# A helical minibinder against an OmpR/PhoB-type domain

The target is an OmpR/PhoB-type domain-containing protein from Bacillales, possibly shown here as a single domain. The binder is a helical miniprotein of 85 residues.

Target sequence: MSALLRRRTPKSTIEVDGLLWDEDRFELTYGKHFIKLTPKEFLMVGHLMKNTNKVFTREQLIQLIWGFDSETEGRTIDSHVRNVREKIRQSGFPINDHFITVWGMGYKWIHEME

Starting binder: SKEEVKILIEILEKILNAIENGDDKKFEKETKRLEKEAKKMSKKLRELGLEWAKEIKKYYGDERMKRIIKNYVKHHIRELKKMLQ

Here is the predicted structure of the unmutated complex.
């Protein structure tokens, strides 16, 4: 019991190509740059980075970030993606090589494994 | 000012406590207080406080967002405390 209660559940941080997502601190950083995200943007980025190289449909992303906010609908997911890409781009991270649109399907976070 | 920062920390700590305990009445009281006090503050702190209140209220009660909102509030408490150093 005590050892399991002291262990952290799944790792709270994810690092992909220098972009560090830290759930416990609510921080997304690239090098020295703090990237300010809303709570929903932060949740979406973390989920994509946990599941690199997988395509998520708009409906899947809506389900992931959908809560009691009835104003967040399908076409607002594209707005969230656009805002997130711009915010991360401003840090210097090459976001367009990583957070891509898969035309006709949805969105994907690419990480090239070597 | 440092006094304004201290007021924001106090309110955010109470909001965090309300979220952790599921105390809806305290949550509503303290988020309203956050808006009221932030409106009296300098431009930078006013804008931040109003933004925090908006985001916190938007997701309160959403169980999927509870951990993220708690960490969002904790993050801003940490940043405010650095401003007092």
């Amino acid at each position: 019991m005590s050892a399991l209660l002291r262990r952290r559940t799944p790792k709270s941080t994810i690092e992909v190509d220098g972009l560090l997502w830290d759930e416990d601190r609510f921080e997304l950083t690239y090098g020295k740059h703090f990237i300010k995200l809303t709570p929903k943007e932060f949740l979406m980025v973390g989920h994509l980075m946990k599941n690199t190289n997988k395509v998520f449909t708009r409906e899947q992303l809506i389900q992931l970030i959908w809560g009691f906010d009835s104003e967040t609908e399908g076409r607002t997911i594209d707005s969230h993606v656009r805002n997130v890409r711009e915010k991360i781009r401003q840090s210097g991270f090459p976001i367009n090589d990583h957070f891509i649109t898969v035309w006709g399907m949805g969105y994907k976070w690419i990480h090239e494994m070597e | 000012s440092k006094e304004e920062v201290k007021i924001l920390i106090e309110i955010l700590e109470k909001i965090l406590n309300a979220i952790e305990n599921g105390d809806d009445k305290k949550f509503e009281k303290e988020t309203k207080r956050l808006e009221k006090e932030a409106k009296k503050m300098s431009k930078k702190l006013r804008e931040l406080g109003l933004e925090w209140a908006k985001e916190i209220k938007k997701y309160y009660g959403d169980e999927r967002m509870k951990r993220i909102i708690k960490n969002y509030v904790k993050h801003h408490i940490r940043e405010l405390k650095k401003m007092l150093q």

The target's site combines nonpolar residues (F26, P39, F42, L43), charged residues (E23, D24, R25, E27, K36, K40) and accessible backbone from L64 to W66. The binder meets it with helices 3 and 4. All structures and outcomes here are computed rather than measured, and real binding may differ.

Each design modifies the baseline, the best binder so far. Replacement positions always refer to the binder.

## 1. Positions 62 and 64

For D to S at position 62 with R to Y at position 64, computed binding is about unchanged. Loop position 62 makes no lasting contact either way. On helix 4, arginine hydrogen-bonds to the backbone of target L64 and W66. Tyrosine keeps the first bond and rests against target L43, which may compensate for losing the second. The starting binder remains the baseline.

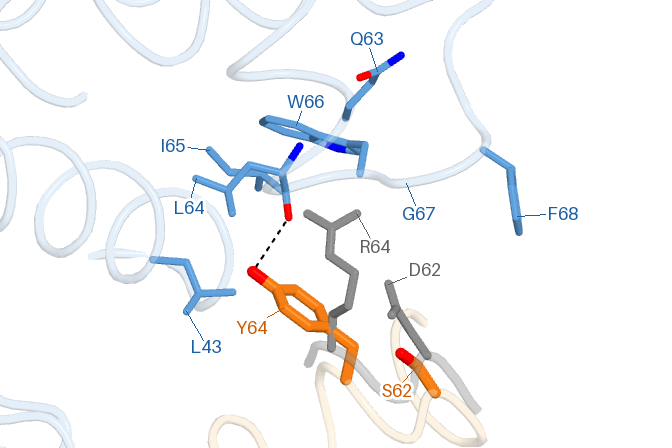
Replacements R64Y and D62S with target L43 and Q63 to F68, showing old side chains in gray, new ones in orange and target residues in blue. In every panel, a dashed line is a polar contact in that particular model; the text goes by what most predictions agree on, which may be fewer bonds.

## 2. Positions 51 and 55

With E to D at position 51 and E to K at position 55, predicted binding drops sharply. Both lie on helix 3. The shorter aspartate loses the salt bridge to target K36, while lysine retains glutamate's packing against target T38 and P39. The lost bridge, added positive charge near the target's lysines, or both may be responsible.

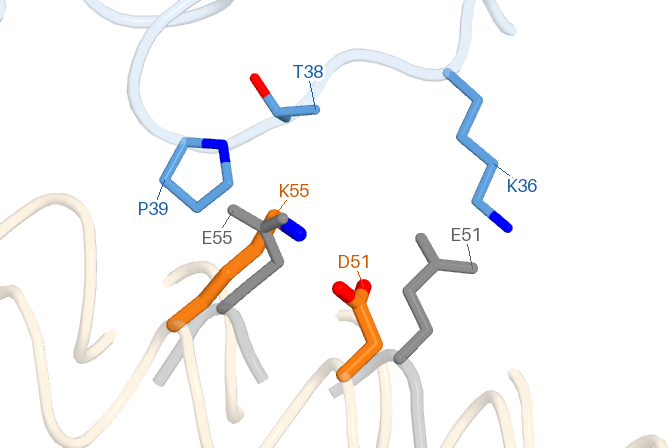
Replacements E55K and E51D with target K36, T38 and P39.

## 3. Positions 51 and 64

According to the model, E to R at position 51 with R to Q at position 64 greatly decreases binding. No reliable bound arrangement emerges, so the new contacts are unknown. Arginine might repel target K36, glutamate's former partner, but its effect cannot be separated from glutamine's.

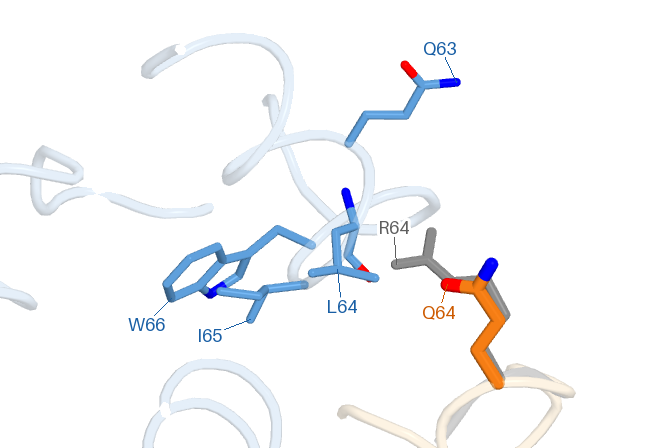
Replacement R64Q with target Q63 to W66.

## 4. Positions 45 and 75

Relative to the baseline, L to Q at position 45 with H to K at position 75 scarcely alters the predicted association. Position 45, on helix 3, stays out of contact. On helix 4, histidine hydrogen-bonds to target E27 and the R25 backbone and touches target F34; lysine instead lies against target F26. The exchange appears tolerable, but neither replacement is kept.

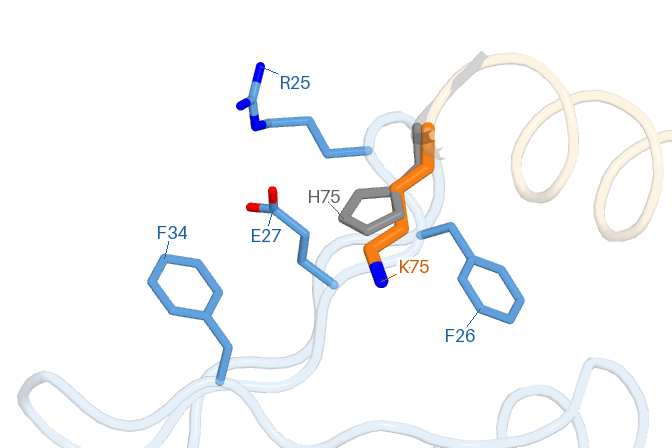
Replacement H75K with target R25, F26, E27 and F34.

## 5. Positions 48 and 63

For L to F at position 48 with E to D at position 63, computed binding is weaker. Leucine on helix 3 only grazes target K36, and phenylalanine has no stable partner. Position 63, on helix 4, has none before or after. These contacts do not explain the decline.

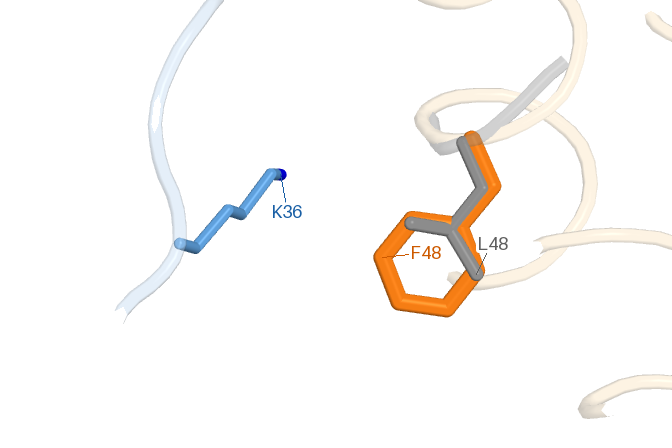
Replacement L48F with target K36.

## 6. Positions 62 and 72

With D to L at position 62 and Y to F at position 72, expected binding falls steeply. Tyrosine on helix 4 sits against target F26 and P39, whereas the altered binder cannot be placed reliably. The cause could be the missing hydroxyl, a hydrophobic residue in the loop, or both.

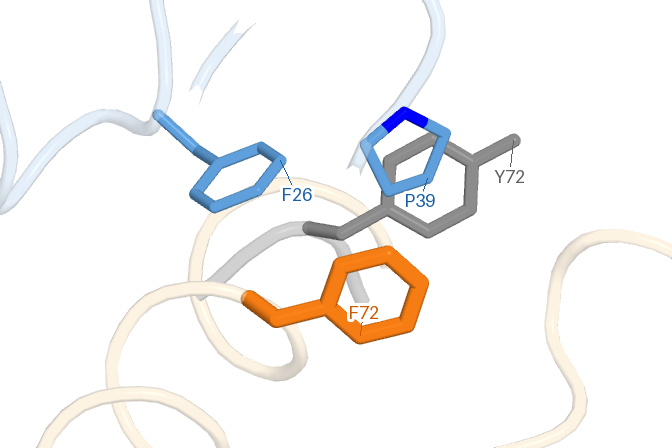
Replacement Y72F with target F26 and P39.

## 7. Positions 62 and 63

In the model, D to N at position 62 with E to A at position 63 leaves binding essentially unaffected. Asparagine brushes target D69, alanine makes no contact, and binder R64 loses its backbone bond to target W66. Neither original acid has a regular partner, which may explain the tolerance. The baseline stands.

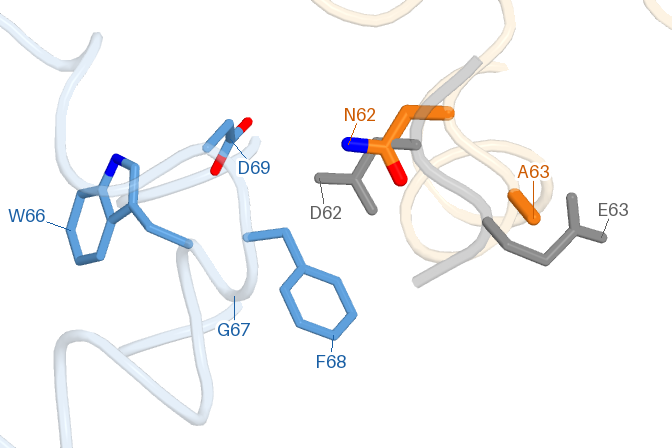
Replacements D62N and E63A with target W66 to D69.

## 8. Positions 24 and 75

Compared with the baseline, D to L at position 24 with H to K at position 75 strengthens the predicted association. Lysine again trades histidine's contacts for target F26, and binder E79 and K82 no longer approach like charges on target E27 and R25. Binder position 24, on helix 2, remains outside the interface. Since the same lysine brings no net gain in design 4, leucine may help indirectly, though the contacts do not show how. Both replacements enter the baseline.

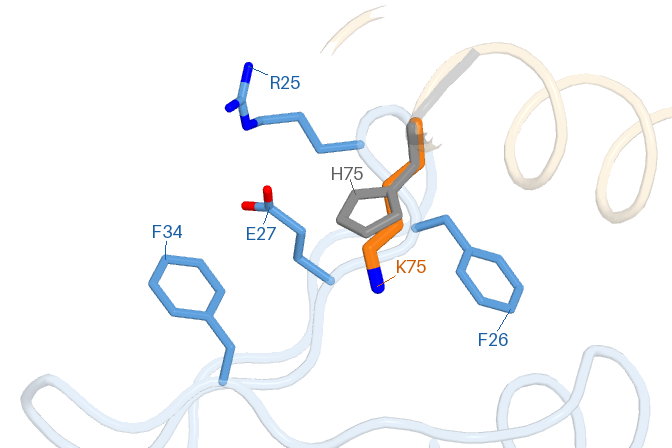
Replacement H75K beside target R25, F26, E27 and F34.

## 9. Positions 64 and 78

For R to L at position 64 with R to M at position 78, computed binding is much weaker. In this baseline, binder R64 bonds to the backbone of target L64 and I65 and leans on W66. Further along helix 4, R78 bonds to the target's R25 backbone and forms a salt bridge with its E27. Neither nonpolar substitute can supply such bonds, and both lose contact, plausibly explaining the drop.

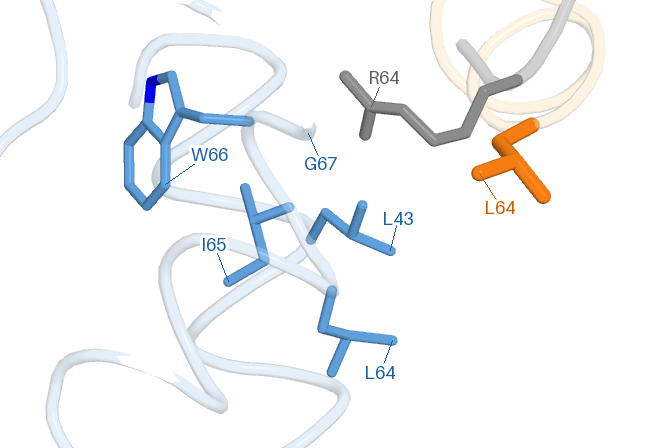
Replacement R64L with target L43 and L64 to G67.

## 10. Positions 69 and 75

With I to F at position 69 and K to I at position 75, predicted binding goes far down. These helix 4 positions still touch target P39 and F26, respectively. However, binder E51 loses target K36, and binder Y59 loses target P39 and K40, suggesting that the new shapes displace helix 3.

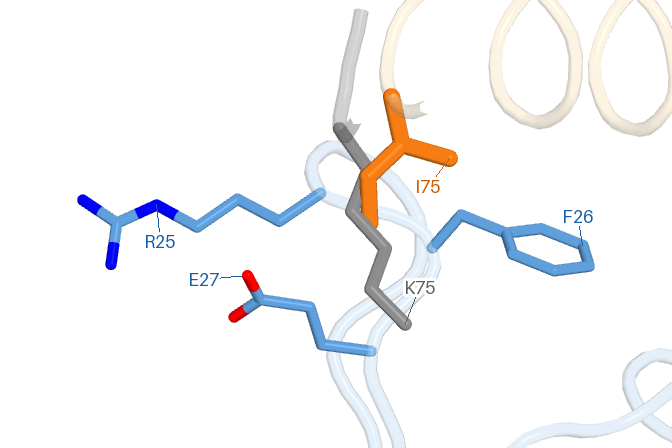
Replacement K75I with target R25, F26 and E27.

## 11. Positions 64 and 67

According to the model, R to K at position 64 with R to H at position 67 decreases binding. Lysine keeps the charge but loses arginine's backbone bonds, merely skimming target I65 to G67. Histidine, on helix 4, still touches target E23 but forfeits the salt bridges to target E23 and D24, as befits a shorter, mostly neutral side chain. Either loss could matter.

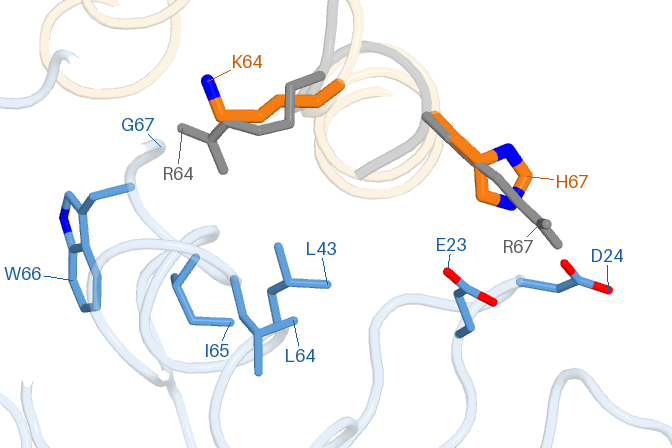
Replacements R64K and R67H with target E23, D24, L43 and L64 to G67.

## 12. Positions 59 and 78

Against the baseline, Y to I at position 59 with R to W at position 78 weakens the predicted association. Isoleucine preserves the helix 3 contact with target P39 and K40. Tryptophan loses arginine's hold on target R25 and E27, a likely cost, although binder I69 also slips off target P39.

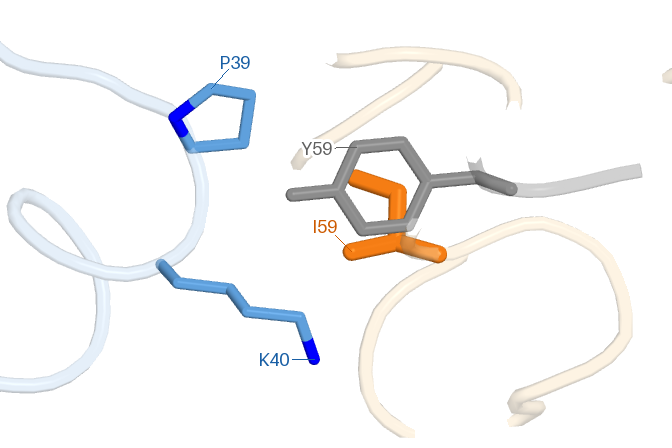
Replacement Y59I with target P39 and K40.

## 13. Positions 59 and 75

For Y to H at position 59 with K to G at position 75, computed binding is far weaker. Histidine maintains tyrosine's contact with target P39 and K40, but glycine has no side chain to cover target F26. That gap and glycine's tendency to destabilize helices are plausible causes, though histidine may contribute.

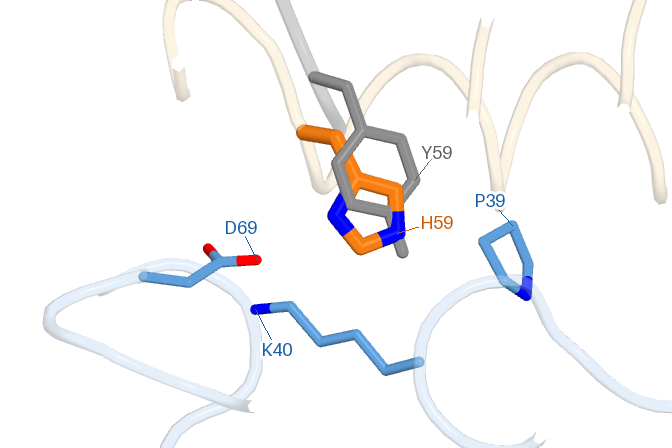
Replacement Y59H with target P39, K40 and D69.

## 14. Positions 72 and 78

With Y to W at position 72 and R to K at position 78, expected binding falls sharply. Tryptophan still meets target F26 and P39, but lysine loses target R25 and E27, and binder E51 parts from target K36. Charge alone may be a poor substitute for arginine's branched hydrogen-bonding group, and the larger ring may also shift the fit.

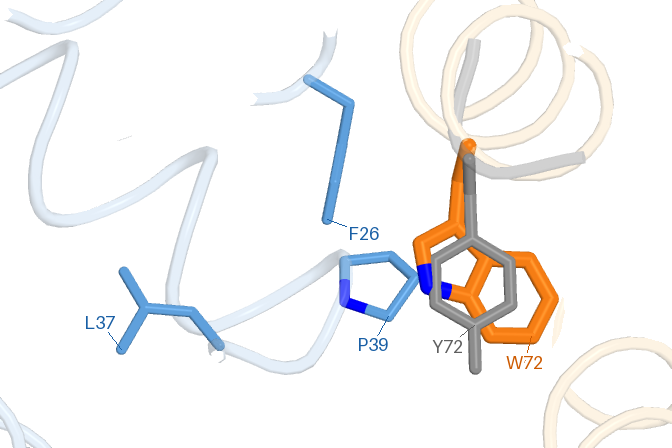
Replacement Y72W with target F26, L37 and P39.

## 15. Positions 59 and 82

In the model, Y to N at position 59 with K to E at position 82 increases binding. Asparagine only brushes target P39 and K40, where tyrosine packs, and binder M65 gains target L43. Position 82, late in helix 4, has no persistent contact either way, but glutamate may suit the positive charge of target R25, which K82 approaches in some earlier designs. Neither replacement can be credited alone, and both enter the baseline.

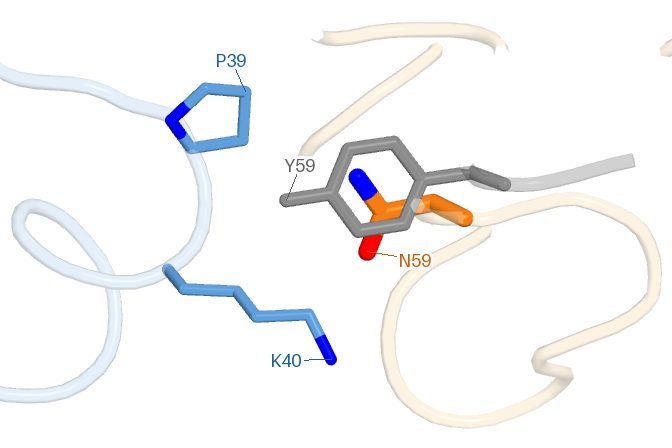
Replacement Y59N with target P39 and K40.

## 16. Positions 3 and 69

Relative to the baseline, E to R at position 3 with I to L at position 69 hardly changes the predicted association. Position 3, on helix 1, stays clear of the target. Leucine gives up isoleucine's contact with target P39, while binder I68 exchanges target E23 for L43, perhaps compensating. Neither replacement is kept.

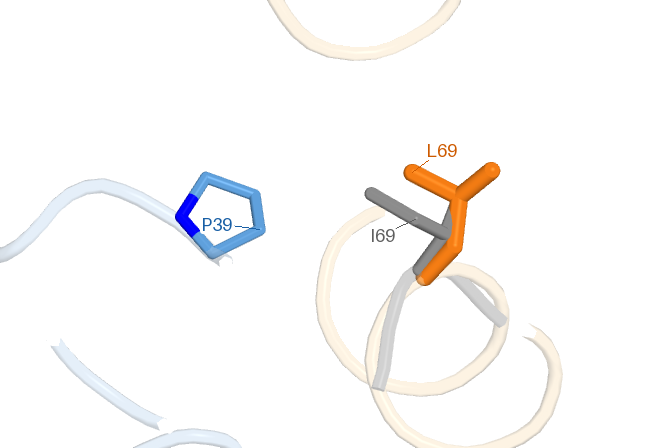
Replacement I69L with target P39.

## What the predictions favor

The best predicted binder is design 15, which carries D to L at position 24, Y to N at position 59, H to K at position 75 and K to E at position 82.

Final binder: SKEEVKILIEILEKILNAIENGDLKKFEKETKRLEKEAKKMSKKLRELGLEWAKEIKKNYGDERMKRIIKNYVKKHIRELKEMLQ

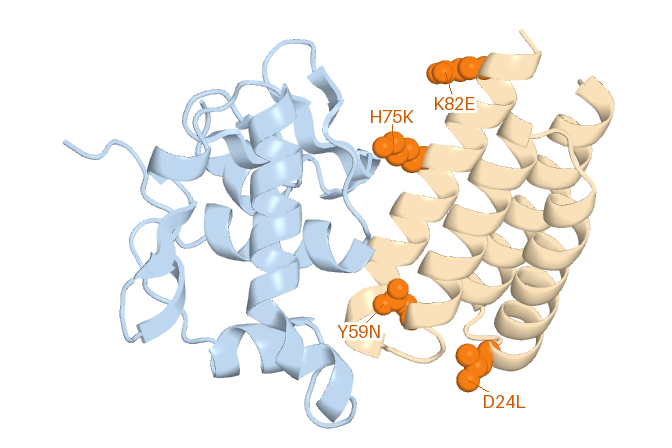
The whole final complex, with the target pale blue, the binder pale orange and side chains that differ from the start as orange spheres.

The predictions favor a nonpolar center, with binder M65, I68, I69 and Y72 covering target F26, P39, F42 and L43, and binder E55 resting on target T38 and P39. Positions 65 and 68 are never varied, so their role is inferred from contacts alone. Binder position 69 accepts isoleucine or leucine, and position 75 histidine or lysine.

Around this center, they favor long charged side chains on the binder: E51 for target K36, R67 for target E23, and R78 for target E27 and the R25 backbone. Binder position 64 appears to need a donor that reaches the target backbone, as arginine and tyrosine do. Binder D62 pairs with target K40 in the final complex, although earlier designs tolerate serine or asparagine there, and position 59 need not be aromatic.

Because replacements come in pairs, individual blame is uncertain. Still, the predictions argue against shortening or reversing the binder's acid at 51, giving up arginine at 67 or 78, enlarging 69, replacing tyrosine at 72, or placing isoleucine or glycine at 75.